Q: The target is a bacterial protein of the sporadic carbohydrate cluster family TIGR04323, possibly just one domain of it. Its sequence is: MSDVCKLRGYVSSRPFLGERVPQHVQNLVIRDYCGKAGFPYLLSSTEYAMPGCFIILRQLMNELTRGNGIATYSLFMLPKAAYQRLQIYTSIINSGASLHAALEGLSIYTSDDIERVEDLWSVQKIMHLCPQSVIMK
The binder is a 63-residue minibinder built from three helices, and it starts as: SPRVEPTEEERRELQELLRDLIRENLGDLSPAKVERLVAMNMEPLAGDPVLFRQFMAAVEARK

In silico complex, binder last:
């Protein structure tokens, strides 16, 4: 019975995708995800508001133990640069841990999951670019 | 916001725009992956009338 995956929450006050979501809402969404999936939800940590800062995320990654994980509110809270996301995914996978995006209902346990998640980042990039592509020279 | 139901012609034109954008911006992908990404991009458009109209304007601008 002691094999239950436990998740640490990761929330942030910074906007993503043009939206700012209150931290209480972020925690409710993560808690709902954990409850539906049967994960004990541990205390969450809040990232610093400075743009491009992921100090708290990296601290959570350093604290991870095998069989446990981190639950973010949204996939799109992760770094905008693909190489930084790949470092995060790889580090978590190599620790024998998991990464979860509660809003999207996604999880990353293995390298195969990386491609699926990065497809969603590609979709978001296309959705963001189309209105700008109408601007002709 | 209300859901958008594109006409058959609108759907076809949007899918072609998405194929173009995907190929232009995401590198050399297999035909199967291109079609999967097209299908994935159609869902947000149906849920966002403003974004849908912006994409349709891009369709017209490219003609």
């Amino acid at each position: 019975m002691s094999d239950v995956c436990k998740l640490r929450g990761y929330v942030s006050s910074r906007p993503f995708l043009g939206e700012r979501v209150p931290q209480h809402v972020q925690n409710l969404v993560i808690r709902d995800y954990c409850g539906k999936a049967g994960f004990p939800y541990l205390l969450s940590s809040t990232e610093y508001a400075m743009p491009g800062c992921f100090i708290i995320l990296r601290q959570l990654m350093n604290e991870l133990t095998r069989g446990n994980g981190i639950a973010t509110y949204s996939l799109f809270m992760l770094p905008k640069a693909a190489y930084q996301r790949l470092q995060i995914y790889t580090s978590i996978i190599n620790s024998g841990a998991s990464l979860h995006a509660a809003l999207e209902g996604l999880s990353i346990y293995t390298s195969d999951d990386i491609e699926r998640v990065e497809d969603l980042w590609s979709v978001q990039k296309i959705m963001h670019l189309c209105p700008q592509s109408v601007i002709m020279k | 916001s209300p859901r958008v139901e594109p006409t058959e012609e609108e759907r076809r034109e949007l899918q072609e725009l998405l194929r173009d954008l995907i190929r232009e911006n995401l590198g050399d992908l297999s035909p199967a992956k291109v079609e999967r990404l097209v299908a994935m991009n159609m869902e947000p458009l149906a849920g966002d009338p403003v974004l849908f109209r912006q994409f349709m304007a891009a369709v017209e601008a490219r003609k």
Which part of the target matters here, and what kind of evidence is there?

A: The site lies near the end of the target chain. Helices supply Glu115, Asp119, Leu120, Ser122, Val123, Lys125, Ile126, Met127 and Leu129, and a loop adds Cys130 and Pro131. It mixes acidic residues with a greasy surface and one nearby lysine. Everything said here about structure and binding comes from calculation; no experiment stands behind it.

Q: The first step makes three mutations in the starting design: L17F and N25A in helix 1, and F55L in helix 3. What happens?

A: The variant ranks worse, so the start remains the best design so far. Neither version has a reliably predicted placement on the target, so contacts can't explain the drop. In chemical terms, Leu17 gains an aromatic ring, Asn25 loses its polar group and Phe55 loses its ring. With three changes at once, none can be singled out.

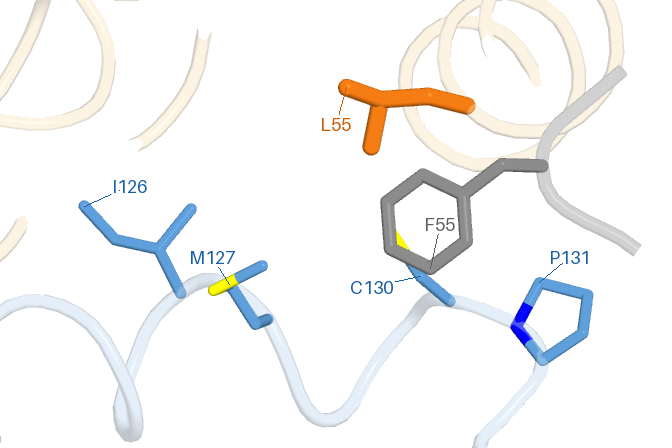
F55L in close-up, with the old side chain gray, the new one orange and target residues Ile126, Met127, Cys130 and Pro131 blue. Dashes in these pictures mark polar contacts in a single prediction; the discussion ignores those that don't recur across predictions.

Q: Take L17F by itself, again on the starting design. Does the binder tolerate the larger aromatic side chain in helix 1?

A: Computed binding goes down, and the start is kept. This isolates one part of the previous step: L17F is predicted to be unfavorable even alone. The reason stays open, because position 17 has no dependable modelled contact before or after. Extra bulk may disturb how the helices fit together, but that is only a possibility.

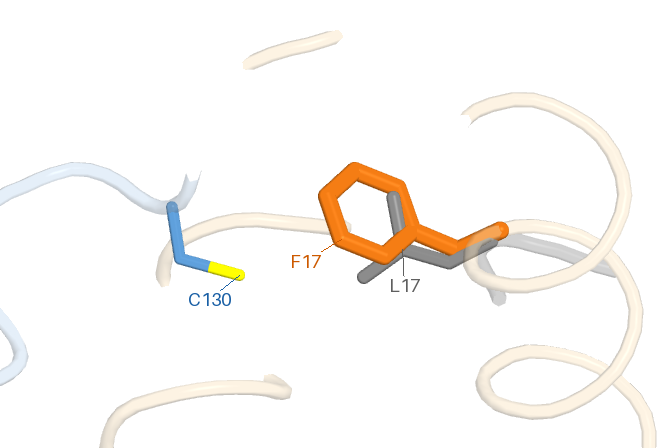
L17F in close-up near target residue Cys130, with the old binder laid onto the new pose.

Q: Next come L26V, in the loop after helix 1, and K33Y, in helix 2. One trims a greasy side chain; the other swaps a positive charge for an aromatic ring. How does the pair do?

A: It ranks worse, and the starting design carries on. The binder still has no trustworthy predicted position, so there are no contacts to compare. Losing the charge of Lys33 could matter against a site containing acids, but L26V changes at the same time and the two effects can't be separated.

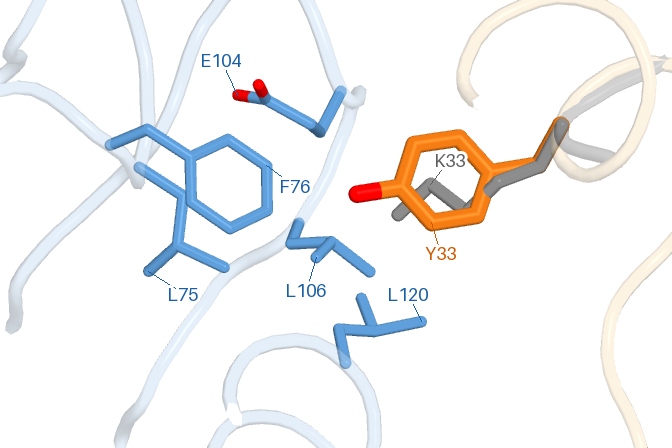
K33Y in close-up with target residues Leu75, Phe76, Glu104, Leu106 and Leu120, the old binder laid onto the new pose.

Q: What about N25H in helix 1 together with M40Q and N41K in helix 2?

A: Down again: the trio ranks worse, and the start is still the best design so far. M40Q replaces a greasy side chain with a polar one, N41K adds a positive charge, and N25H brings in a ring. No reliable contacts exist on either side of the comparison, so which of these costs most is unknown.

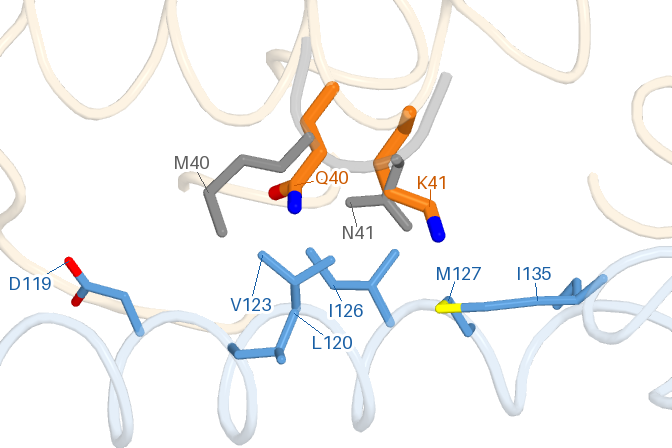
N41K and M40Q in close-up with target residues Asp119, Leu120, Val123, Ile126, Met127 and Ile135.

Q: L37V is a gentler, single mutation in helix 2, greasy to greasy but smaller. Where does it land?

A: It ranks worse than the start, which is kept. Since nothing else changes, the computed loss belongs to this mutation. Valine is shorter than leucine, so a loss of reach or filling is a fair guess, though no confident interface is available to check it.

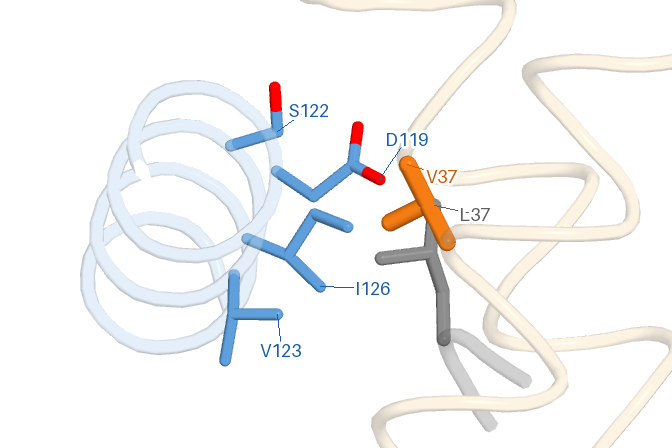
L37V in close-up with target residues Asp119, Ser122, Val123 and Ile126.

Q: Now L21N in helix 1, M40F in helix 2 and R62L in helix 3, all at once?

A: Computed binding goes down, and none of the three is carried forward. L21N puts a polar group where a greasy one was, M40F adds a ring, and R62L removes a positive charge. The modelled placement is uncertain both before and after, so the contacts give no reason.

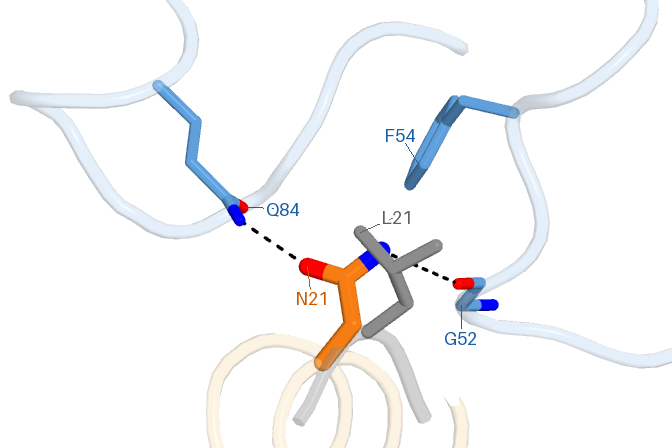
L21N in close-up with target residues Gly52, Phe54 and Gln84, the old binder laid onto the new pose.

Q: And L51V, a single mutation in helix 3?

A: This one ranks worse too, leaving the starting design in place. As with L37V, one leucine becomes a smaller valine and the prediction falls. Lost bulk is a plausible cause, but no dependable contact at position 51 confirms it.

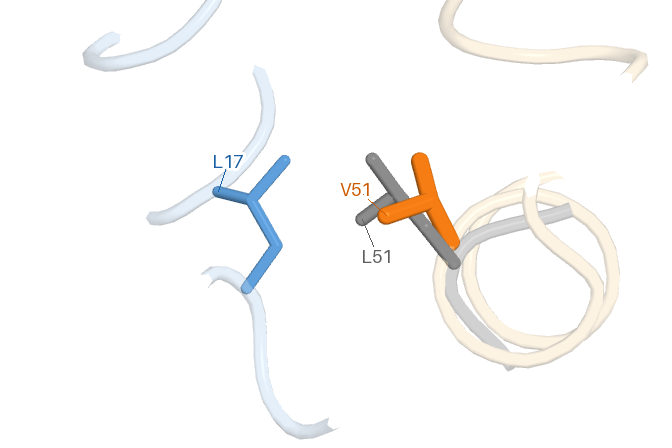
L51V in close-up near target residue Leu17, with the old binder laid onto the new pose.

Q: R36K swaps one positively charged residue of helix 2 for another. Does so conservative a mutation change anything?

A: It ranks far better and becomes the best design so far. The binder now has a confident predicted placement, in which Lys36 forms a salt bridge with the target's Asp119. Opposite charges suit each other there, yet arginine is positive as well, so charge alone doesn't explain why lysine does so much better. The contacts leave that question open.

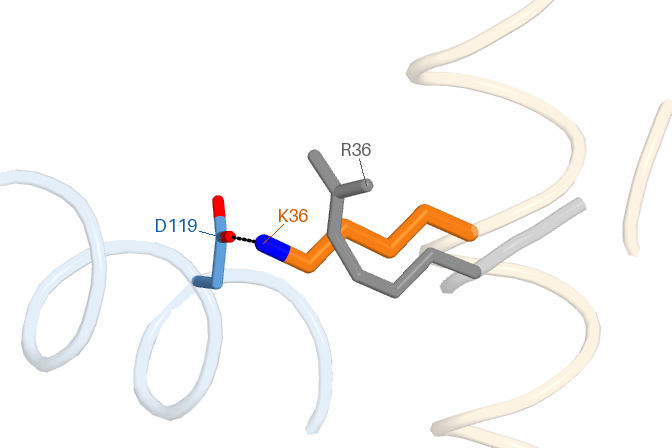
R36K in close-up with target residue Asp119.

Q: With Lys36 in place, N41Q lengthens a polar side chain in helix 2. What follows?

A: It ranks worse, so Asn41 stays. Before and after, residue 41 rests against the target's Val123, Ile126 and Met127, so its own contacts don't account for the result. The one new feature is the binder's Arg62 coming close to the target's Lys137. Two positive charges repel, which may contribute to the loss.

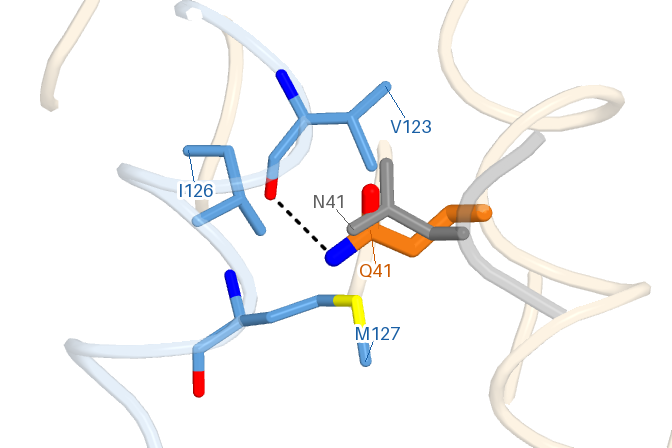
N41Q in close-up with target residues Val123, Ile126 and Met127.

Q: Three mutations follow together: E16D in helix 1, N41D in helix 2 and A58M in helix 3. How do they fare?

A: The set ranks better, and all three are carried forward. Residue 16 has no steady contact with the target in either version. Asp41 keeps Ile126 and Met127 but gives up Val123. Met58 now lies against Cys130 and Pro131, where Ala58 only grazed Ser133, and the binder's Phe55 newly reaches Ile126. The added greasy contact from a larger side chain at 58 is the likeliest help, though no single mutation is isolated.

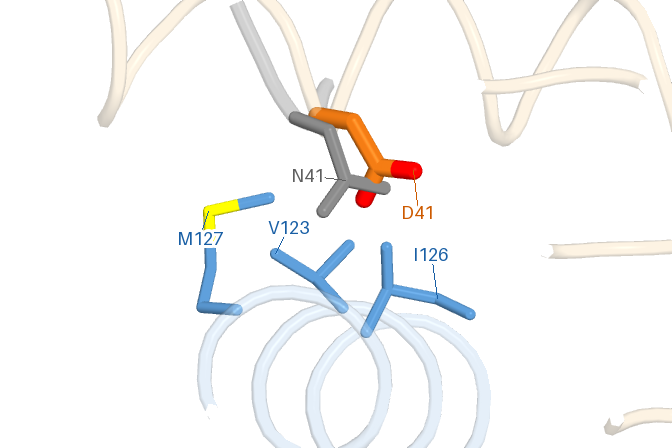
N41D in close-up with target residues Val123, Ile126 and Met127.

Q: On that improved design, helix 1 takes L18A, L21V and N25T. What is the effect?

A: Computed binding goes down sharply, the confident placement disappears, and the best design so far is unchanged. Beforehand, Leu18 has only a glancing contact with the target's Ile126, while Leu21 sits against Ile126 and Leu129. Asn25 touches Leu129 and hydrogen-bonds to Lys125 through its own backbone. Two leucines shrink here, so lost greasy contact is a reasonable suspect, but the three mutations share the blame.

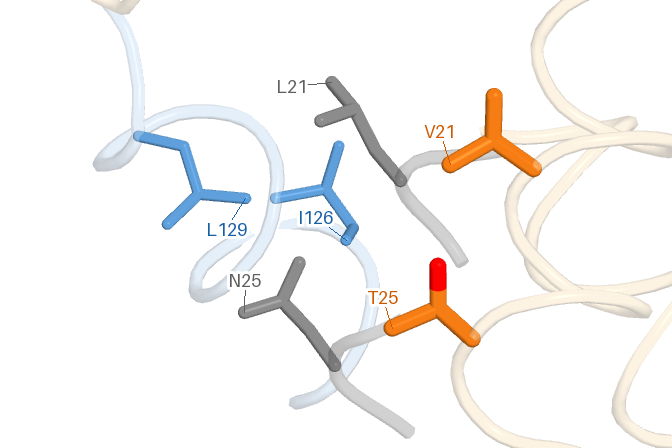
L21V and N25T in close-up with target residues Ile126 and Leu129, the variant laid onto the earlier design's pose.

Q: L18K, K33F and M58A touch all three helices. What do the predictions say?

A: Far worse, and the design they were made from stays. Lys33 had been forming salt bridges with the target's Glu115 and Asp119, which an uncharged phenylalanine cannot do. Met58 had been resting on Cys130 and Pro131, while Leu18 contributed little. Losing the charge pairing probably hurts, but the step doesn't separate it from the other two changes, and the variant has no reliable pose to inspect.

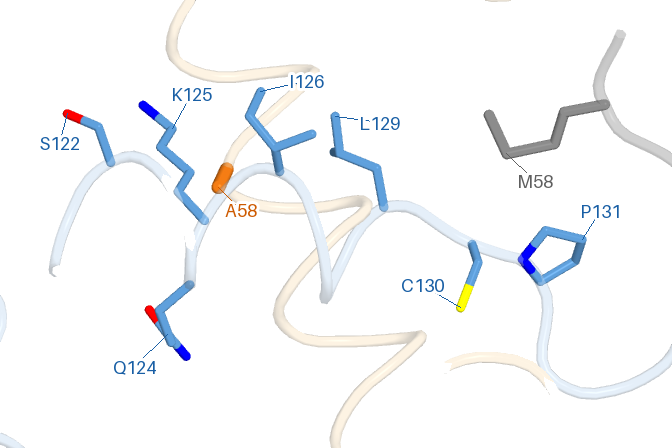
M58A in close-up with target residues Ser122, Gln124, Lys125, Ile126, Leu129, Cys130 and Pro131, the variant laid onto the earlier design's pose.

Q: What if helix 2 takes L37A and L45I?

A: The pair ranks far worse and is dropped. In the best design so far, Leu37 lies against Asp119 and Ser122 of the target, and Leu45 against Met127. Alanine is much smaller than leucine, whereas isoleucine matches leucine in size and differs in shape. L37A therefore looks the more drastic change, but the result belongs to both.

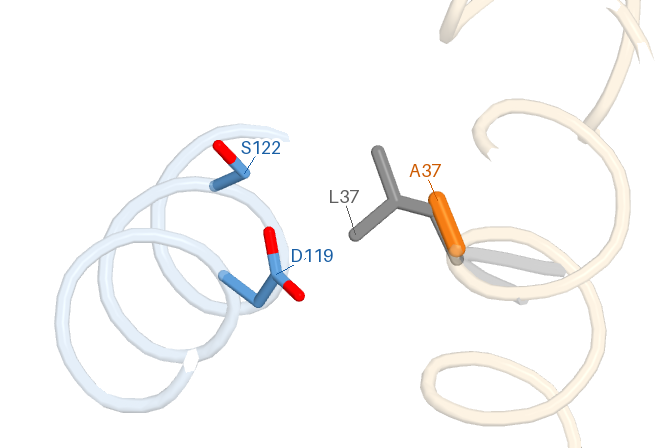
L37A in close-up with target residues Asp119 and Ser122, the variant laid onto the earlier design's pose.

Q: N25L in helix 1 and F55H in helix 3 come next. Can histidine's ring stand in for phenylalanine's?

A: Not in this combination: it ranks far worse, and the earlier design is kept. Phe55 had been nestled against Ile126, Met127 and Cys130. Histidine is still aromatic but more polar, which probably fits that greasy patch less well. N25L changes alongside it, so the loss can't be pinned on position 55.

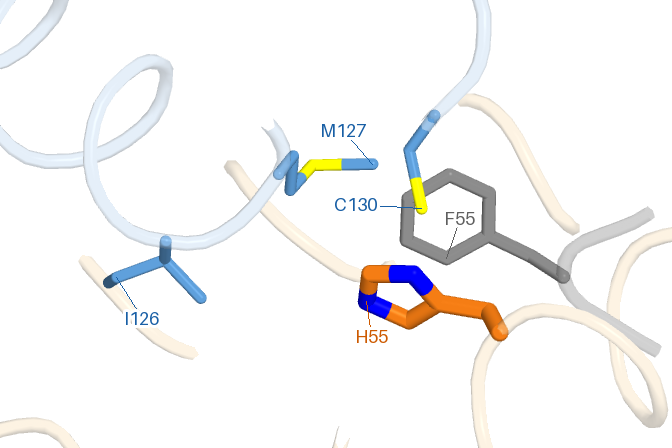
F55H in close-up with target residues Ile126, Met127 and Cys130.

Q: And L37N with F55S, which makes two greasy positions polar?

A: Computed binding again drops a long way, and neither mutation is kept. Leu37 loses its place against Asp119 and Ser122, and Phe55 its place against Ile126, Met127 and Cys130, as the confident pose vanishes. Small or polar side chains likely make poor replacements for greasy bulk here, though the two effects remain mixed.

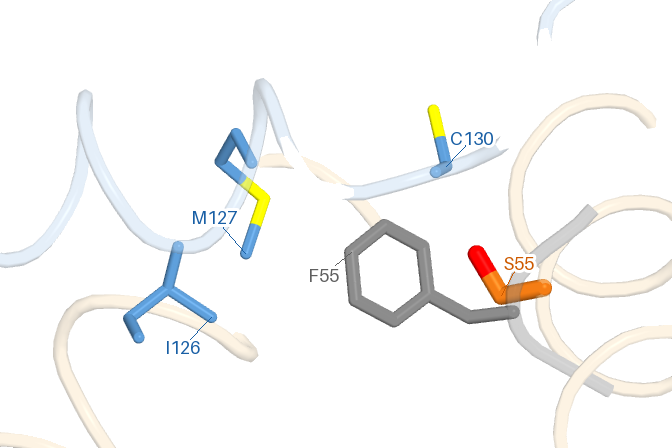
F55S in close-up with target residues Ile126, Met127 and Cys130, the variant laid onto the earlier design's pose.

Q: V50E and Q54G both fall in helix 3. How does this pair rank?

A: Better, so both mutations join the best design so far. The contacts don't explain why. Residue 50 has no steady contact before or after. Gln54 had touched Cys130 and hydrogen-bonded through its side chain to the backbone of Pro131; Gly54 merely skims those residues. Asn25 also loses its contact with Leu129. The prediction improves even as visible contacts shrink.

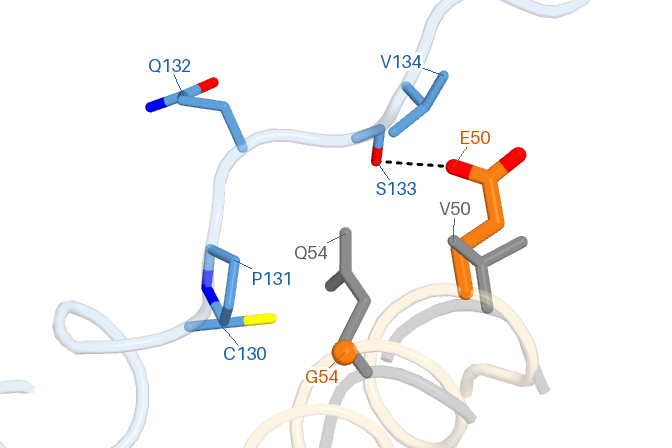
Q54G and V50E in close-up with target residues Cys130, Pro131, Gln132, Ser133 and Val134.

Q: Which design stands at the end?

A: The last one, carrying E16D, R36K, N41D, V50E, Q54G and A58M. It ranks far better than the start, with a confident predicted interface. Its sequence is: SPRVEPTEEERRELQDLLRDLIRENLGDLSPAKVEKLVAMDMEPLAGDPELFRGFMAMVEARK

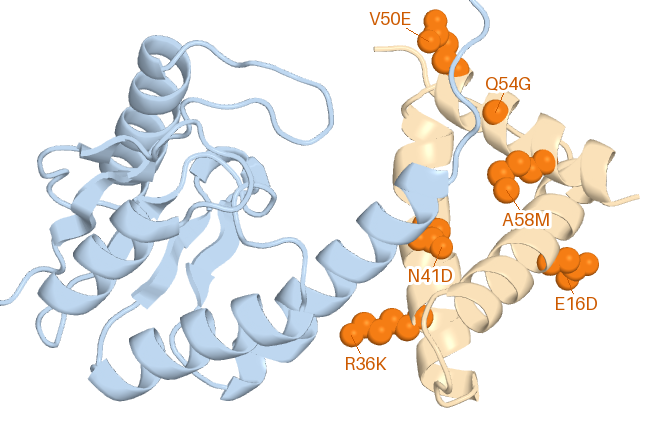
The whole final complex, target pale blue and binder pale orange, with the side chains that differ from the start as orange spheres.

Q: So what does this target want from a binder?

A: The predictions favor positive charge facing the target's acids and greasy side chains along the rest of the site. Lys33 pairs with Glu115 and Asp119, and Lys36 with Asp119. Lysine at 36 is the clearest single gain; at 33, both aromatic replacements rank worse, though always in company.

Leu21, Ile22 and Leu26 cover Ile126 and its neighbors, Leu37 and Met40 sit by Asp119, and Leu45, Leu51, Phe55 and Met58 extend the contact through Met127 to Pro131. Keep these large and greasy. Valine alone ranks worse at 37 and at 51, and every replacement tried at 55 loses, though never alone. At 41, aspartate arrives in a favorable set, while glutamine alone ranks worse. Asn25 bonds through its backbone, yet all four substitutes there fall in losing combinations.

Avoid trimming the greasy core or removing the lysines, and don't judge a mutation by its contacts alone: the final step is predicted to help while losing some.